Client: My target is the sugar fermentation stimulation protein from Enterobacterales, or possibly one domain of it, and my binder is a 94-residue minibinder.

Target: MTKEAILNESISELSGYSSLKSEVKYGAERSRIDFMLQADSRPDCYIEVKSVTLAENEQGYFPDAVTERGQKHLRELMSVAAEGQRAVIFFAVLHSAITRFSPARHIDEKYAQLLSEAQQRGVEILAYKAEISAEGMALKKSLPVTL

Starting binder: QRRSIDELFDEILRTPDRERRNELYAELYRAIAEADGIDPEIRRRLRRMAEEDGGEESLGKWFLSFILDPGENKRFREILAAFLRKYDRAARNQ

Structure prediction before any mutation:
Amino acid sequence: MTKEAILNESISELSGYSSLKSEVKYGAERSRIDFMLQADSRPDCYIEVKSVTLAENEQGYFPDAVTERGQKHLRELMSVAAEGQRAVIFFAVLHSAITRFSPARHIDEKYAQLLSEAQQRGVEILAYKAEISAEGMALKKSLPVTL
Amino acid sequence: QRRSIDELFDEILRTPDRERRNELYAELYRAIAEADGIDPEIRRRLRRMAEEDGGEESLGKWFLSFILDPGENKRFREILAAFLRKYDRAARNQ
Repeated sequence: MTKEAILNESISELSGYSSLKSEVKYGAERSRIDFMLQADSRPDCYIEVKSVTLAENEQGYFPDAVTERGQKHLRELMSVAAEGQRAVIFFAVLHSAITRFSPARHIDEKYAQLLSEAQQRGVEILAYKAEISAEGMALKKSLPVTL
Repeated sequence: QRRSIDELFDEILRTPDRERRNELYAELYRAIAEADGIDPEIRRRLRRMAEEDGGEESLGKWFLSFILDPGENKRFREILAAFLRKYDRAARNQ
């Protein structure tokens, strides 16, 4: 099985990279990014992943409780973007009924404010719905994000 | 002492308390790390996540890992897919 043929097929925004690293330490606070994508002549792409598990009327929400750790991750991603690297927060939607994503302002107002600020500072926000069946796992497509 | 991986799936899905559910996810990741057929690198990552970053949040990390690099650790991928199928079914029934 070839890495190139599979690595970039499902997520167009994350295509064009030649290496993937997981749990990479960065920053002075001993932080660990979930994934880093690298390619010659491109900025490194730092990716934090959040699992979207709260659903209300087909609307997916994150977080499901106040998350100071999640707030810290957004600030760290803004620092990555400020340094000229690519910063991405990726919302993995594991619930088949969810058709759209928003931060859960009604649960963690600060998180929602920070997510909007992060976008303004160049952090990319992606939300993708997983397709999980008896035949395996695959991505369907991106979901609309409303901040 | 040791619940099977399948028993942990079911207990997680019927546990409403977030703190207790996260403890069960940590147990799950440790149980998978000790299963036959798990690559040493995946085993190490599972053990670290059980101690540091465990819980429901880590499901998305594993899902994206297999989308970005699907050819590695077939055994773990199969286990995760089985859990996520149950997860989705339970969520739709609520």

What is the site like?

Consultant: It consists mostly of strands and loops. The binder's fourth helix lies across a hydrophobic patch that includes target F35, V49, F90 and L139, while its fifth runs past target I132 to M137 and L94 to S96. Charged target residues such as E23, D34, K50 and D64 lie alongside. All the structures and outcomes I describe are model predictions, untested by experiment.

Client: What does E57R+L64Y+A81V do to the starting design?

Consultant: Binder E57 forms a salt bridge with target K50 and a backbone hydrogen bond to S51, L64 rests on target F35 and F90, and A81 grazes target I132 and M137. The predicted effect is negative. R57 finds no steady partner, Y64 meets target V49, F90 and L139, and V81 meets target G136. Reversing the charge beside a lysine is a plausible cause, though the three effects can't be separated.

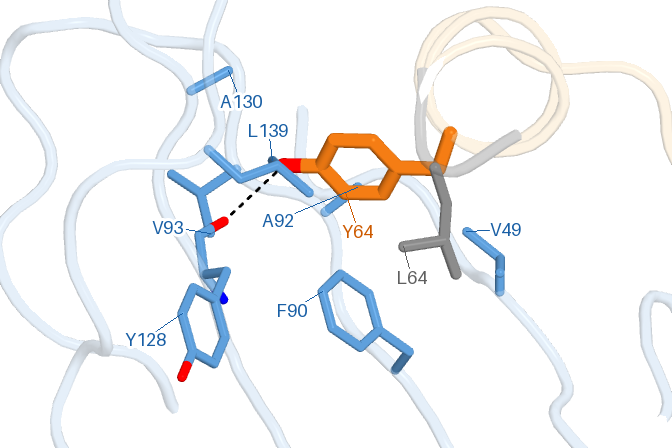
L64Y near target V49, F90 and L139, with the old side chain gray, the new one orange and target residues blue. In every panel, a dashed line is a polar contact in that particular model; the text goes by what most predictions agree on, which may be fewer bonds.

Client: How about D69S?

Consultant: Binder D69, in a loop, only brushes target K3, L7 and L20. The predicted effect is neutral, so the starting design stays. Serine touches target A5, and such a marginal contact probably matters little either way.

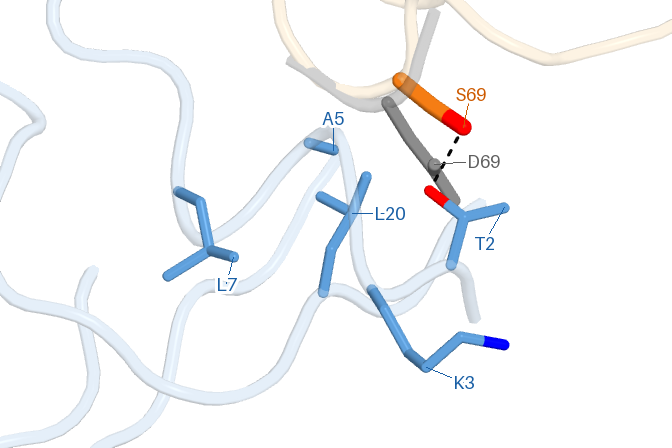
D69S with target K3, A5, L7 and L20.

Client: And L64F+F66R?

Consultant: Binder L64 sits on target F35 and F90, and F66 on target M137. This mutant is expected to hurt. F64 reaches further, to target I11, L14 and I47 among others, and R66 hydrogen-bonds to target S10. But the binder shifts, losing its R48 salt bridge to target E23 and its E57 hydrogen bond to target S51. The new contacts may come at the expense of the overall fit.

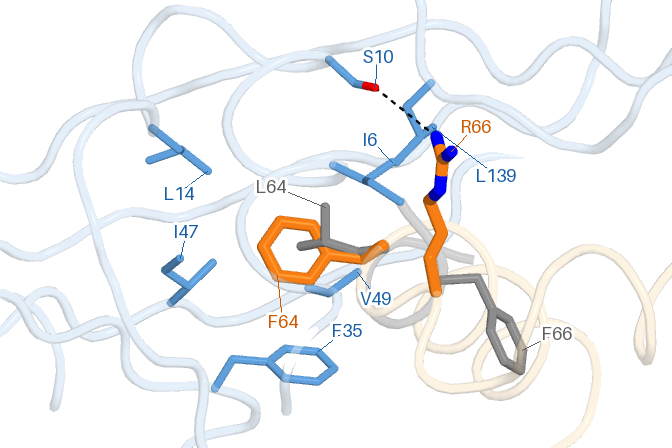
L64F and F66R with target S10, L14, F35, I47 and V49.

Client: What happens with S58G?

Consultant: Binder S58, in the fourth helix, hardly reaches target S51. The substitution is predicted to improve binding, and this becomes the best design so far. Glycine makes no steady target contact, so the contacts don't explain the gain. It may ease local crowding or let the backbone adjust.

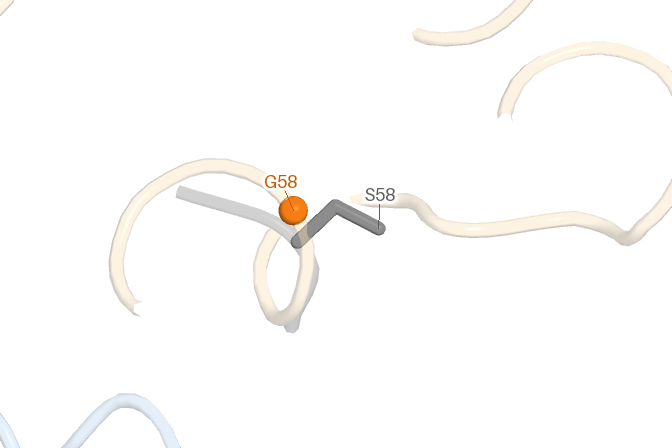
S58G, with no target residue close enough to be drawn.

Client: Building on that, what about D69H+L84F?

Consultant: Binder D69 here grazes target A5, I6 and L20, while L84 in the fifth helix leans on target I132. The result is a predicted loss. H69 touches target A5, and F84 adds target L94 and M137. Since serine at binder 69 is tolerated, I suspect the ring at 84 is too bulky, but histidine could also be responsible.

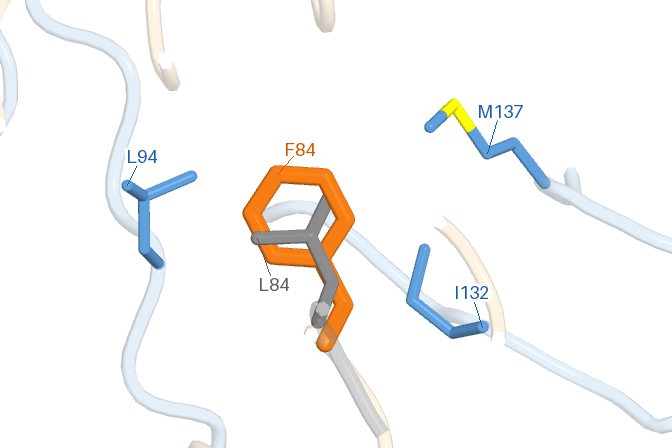
L84F with target L94, I132 and M137.

Client: How does R18K+P70A fare?

Consultant: In the best design so far, binder R18 only skims target D64 and A65, and the loop residue P70 rests against target N8. The pair is predicted to impair binding. K18 makes a salt bridge with target D64, but A70 has no steady contact. Losing proline's packing and its restraint on the loop may outweigh the new charge pair.

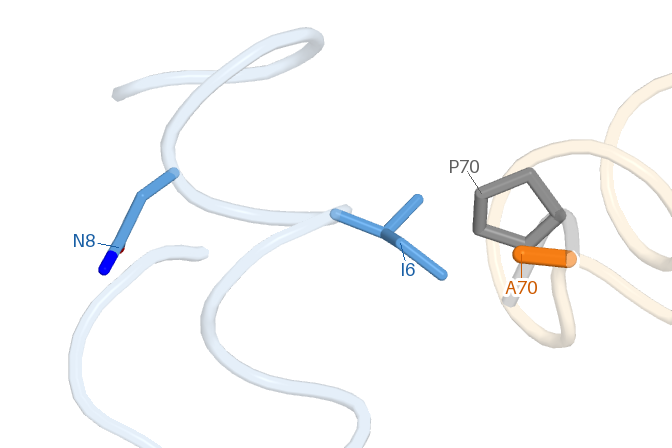
P70A with target I6 and N8.

Client: What about L64F+L80I?

Consultant: Binder L64 nestles against target F35, V49 and F90, and L80 against target M137. The predicted effect is negative. I80 keeps its partner, and F64 again extends to target I11, L14 and I47. Every mutant with a ring at binder 64 has lost ground, which suggests leucine fits better, although each also carries other substitutions.

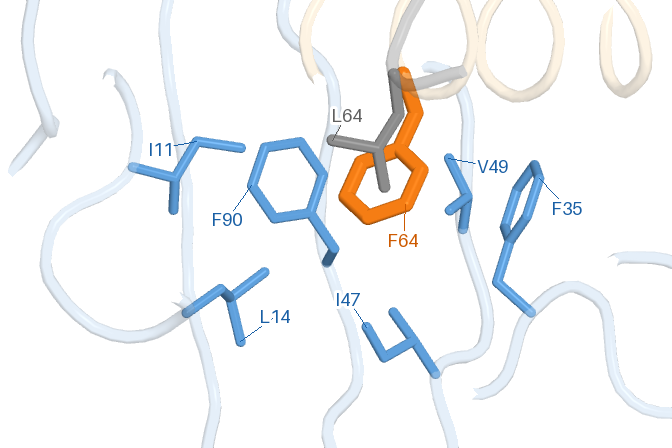
L64F with target I11, L14, F35, I47, V49 and F90.

Client: And I67F alone?

Consultant: Binder I67, late in the fourth helix, touches target I11, M137, A138 and L139. The substitution is expected to hurt. Phenylalanine keeps those partners except target I11. A flat ring probably fills this space less well than a compact, branched side chain.

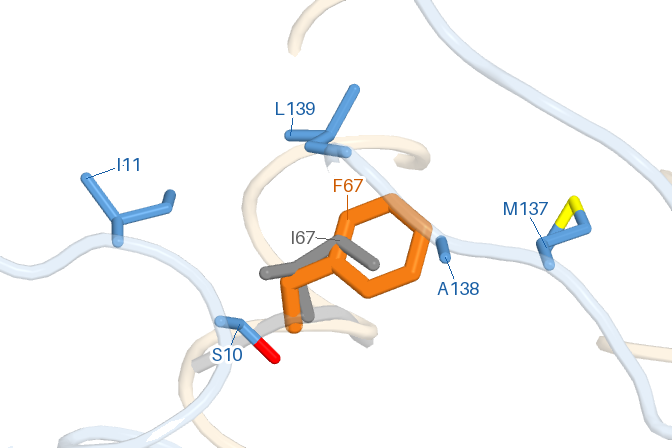
I67F with target I11, M137, A138 and L139.

Client: What does F63L+A81R+Y87M do?

Consultant: Binder F63 covers target L94, A130, M137 and L139, A81 touches target M137, and Y87 lies on target T53. Together they give a predicted gain, and all three carry forward in the best design so far. L63 retains target M137 and L139, while M87 takes up target L94. R81 lies along target A134, G136 and M137 and hydrogen-bonds to the backbone of S133, a bond that binder R85 gives up. Arginine suits such a surface, with a long chain for packing and a polar tip, but no single substitution can claim the credit.

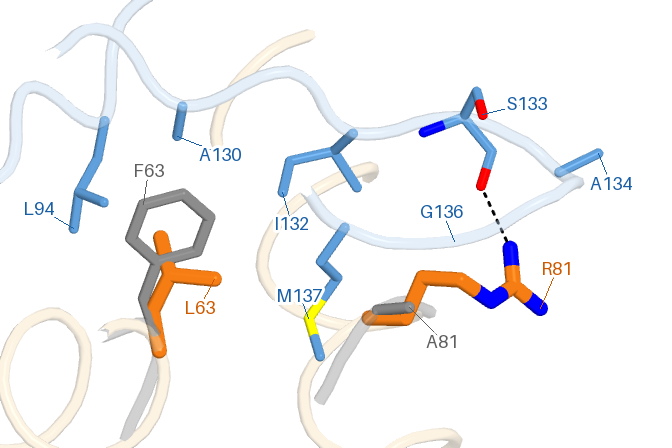
F63L and A81R with target L94, A130, S133, A134, G136 and M137.

Client: From there, how about E56N+L59S+M87S?

Consultant: Binder E56 hydrogen-bonds to target S51 and T53, though it sits near the like charge of target D64. Binder L59 and M87 both contact target L94. The predicted loss is large. The mutant has no reliable bound arrangement, so its contacts are unknown. Two small serines would presumably strip the hydrophobic cover from target L94, and asparagine may also disturb the hydrogen bonds.

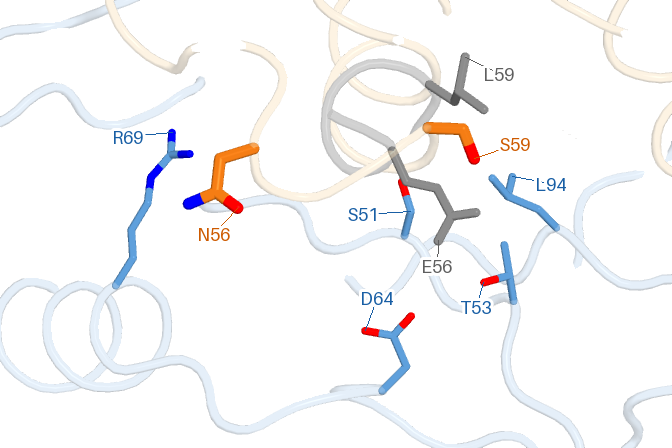
E56N and L59S, laid onto the earlier design's pose, with target S51, T53, D64 and L94.

Client: And I67W+R81I+M87I?

Consultant: Binder I67 meets target I11, A138 and L139, R81 follows target S133 to M137, and M87 touches target L94. This combination is predicted to impair binding. W67 keeps target I11 but trades the others for F90, Y128 to A130 and K140. I81 cannot make arginine's hydrogen bond, which returns to binder R85, and I87 scarcely reaches target L94. Shorter reach at 81 and 87 and excess bulk at 67 could all contribute.

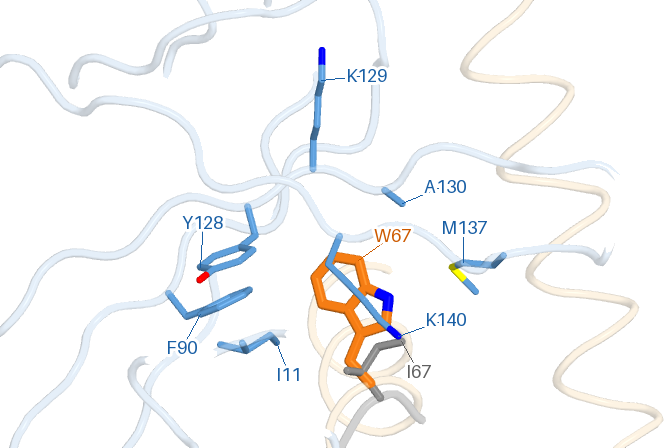
I67W with target I11, F90, Y128, K129, A130 and K140.

Client: What about S65N+L84V?

Consultant: Binder S65 sits against target F35, and L84 now spans target L94 and I132. The predicted effect is strongly negative. N65 still meets target F35, but V84 keeps only target I132. Valine may leave a gap, and both new residues are less comfortable in helices than leucine. The small contact changes don't fully account for so large a drop.

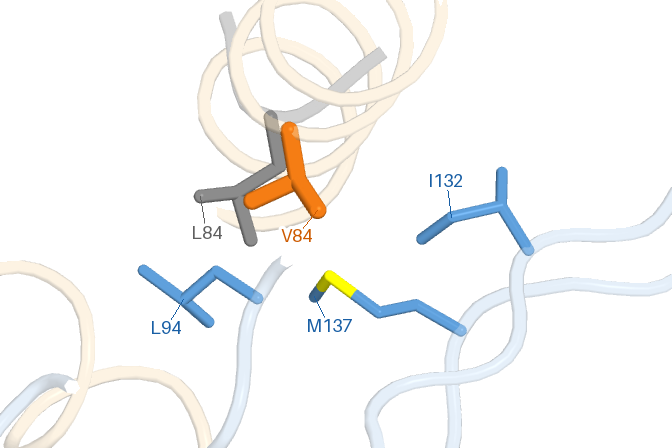
L84V with target L94, I132 and M137.

Client: How does L68I compare?

Consultant: Binder L68, at the end of the fourth helix, contacts target N8 and L20. The substitution brings a predicted loss. Isoleucine keeps target L20 but swaps N8 for I6 and L37. The two side chains are the same size, so shape is the likely issue, with isoleucine branching closer to the backbone.

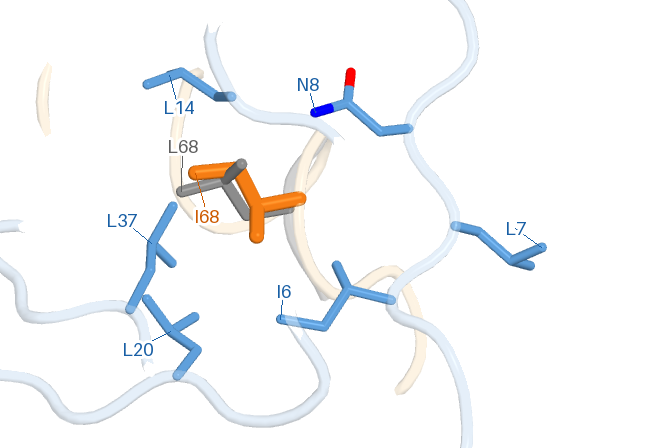
L68I with target I6, N8, L20 and L37.

Client: What happens with R47Q+R81P?

Consultant: Binder R47 has no steady target partner, whereas R81 bonds to the backbone of target S133 and lies over A134, G136 and M137. This mutant is expected to hurt badly. Q47 also makes no steady contact, and P81 keeps only target M137. Proline is the likelier cause, as it removes arginine's reach and tends to kink a helix.

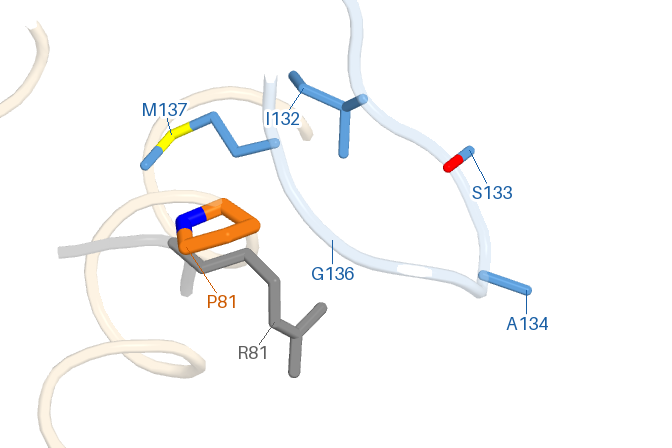
R81P with target I132, S133, A134, G136 and M137.

Client: And R45H?

Consultant: Binder R45, in the third helix, lies against target E23 and forms a salt bridge with it. The substitution is predicted to impair binding severely. Histidine merely brushes target S22, and a few distant contacts rearrange. Being shorter and mostly uncharged, it probably cannot replace the charge pair.

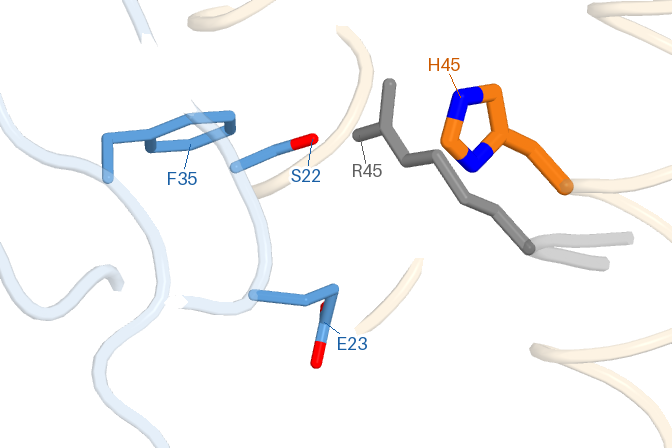
R45H with target S22, E23 and F35.

Client: What about L59I+S65T+I67Y?

Consultant: Binder L59 rests on target L94, S65 on target F35, and I67 on target I11, A138 and L139. The outcome is a large predicted loss. I59 and T65 keep their partners, while Y67 leaves target A138 and L139 and hydrogen-bonds to target S10 and I11. As with the other rings at binder 67, part of isoleucine's packing disappears. Two new residues that branch near the backbone may also strain the helix.

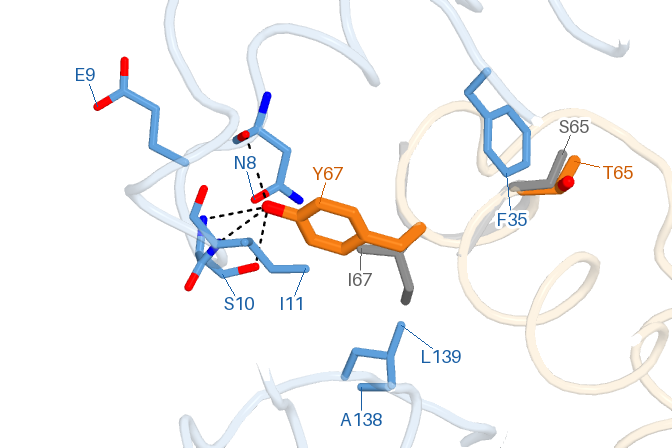
I67Y and S65T with target S10, I11, F35, A138 and L139.

Client: How about L63K?

Consultant: Binder L63 fits against target M137 and L139. The substitution is expected to hurt greatly. The binder shifts, K63 ends up near the like charge of target R69, and salt bridges to target D64 and R32 disappear. That hydrophobic surface accepts phenylalanine or leucine but probably cannot accommodate a charge.

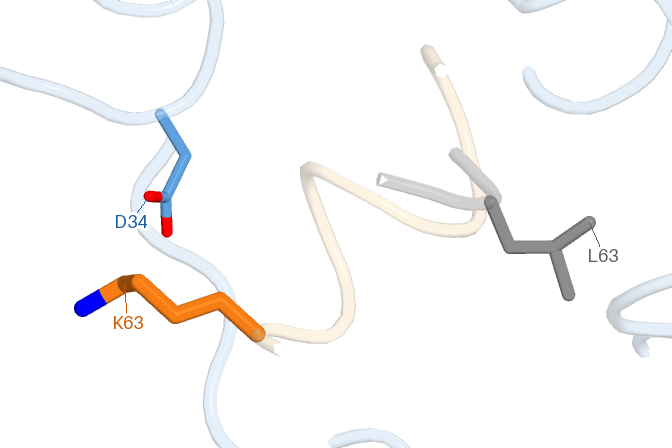
L63K, with the old binder laid onto the new pose and target D34 drawn.

Client: What does K61M+A91L do?

Consultant: Binder K61 forms a salt bridge with target D34, and A91 touches target H95. The predicted effect is positive, making this the best design so far. M61 gives up the salt bridge but lies against target D34 and F35, while L91 reaches target T53 as well as H95. Added nonpolar packing may more than repay the lost charge pair, though either substitution could be driving the gain.

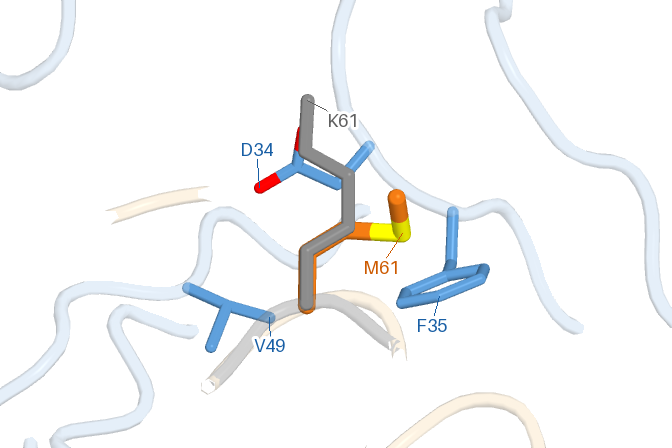
K61M with target D34, F35 and V49.

Client: Which design comes out best overall?

Consultant: That one, carrying S58G+K61M+F63L+A81R+Y87M+A91L. It is predicted to bind far better than the starting design, and its interface is modelled with confidence.

Final binder: QRRSIDELFDEILRTPDRERRNELYAELYRAIAEADGIDPEIRRRLRRMAEEDGGEEGLGMWLLSFILDPGENKRFREILRAFLRKMDRALRNQ

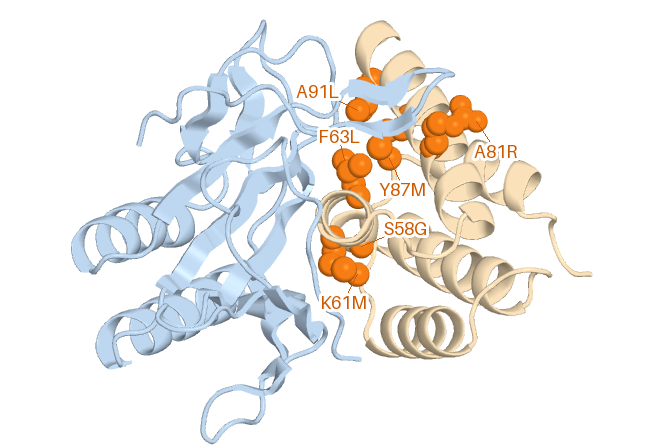
The whole final complex, with the target pale blue, the binder pale orange and side chains that differ from the start as orange spheres.

Client: So what does this target want from a binder?

Consultant: The predictions favor a nonaromatic, hydrophobic face on the binder's fourth helix: L63 on target M137 and L139, L64 on target F35, V49 and F90, I67 on target I11, A138 and L139, and L68 on target L20. Binder L59, L84 and M87 cover target L94. Glycine is favored at binder 58, while M61, L63, R81, M87 and L91 are supported as parts of combinations.

Around that core, they favor a long positive side chain at binder 45 by target E23, arginine at 81 along target S133 to M137, and keeping the glutamates at 56 and 57 by target S51. They disfavor a charge at binder 63, rings at 67 and isoleucine at 68. Less certainly, they also disfavor rings at 64, resizing L84, proline at 81 and small polar residues facing target L94. Extra contacts alone are a poor guide here, since fit appears to matter more than bulk.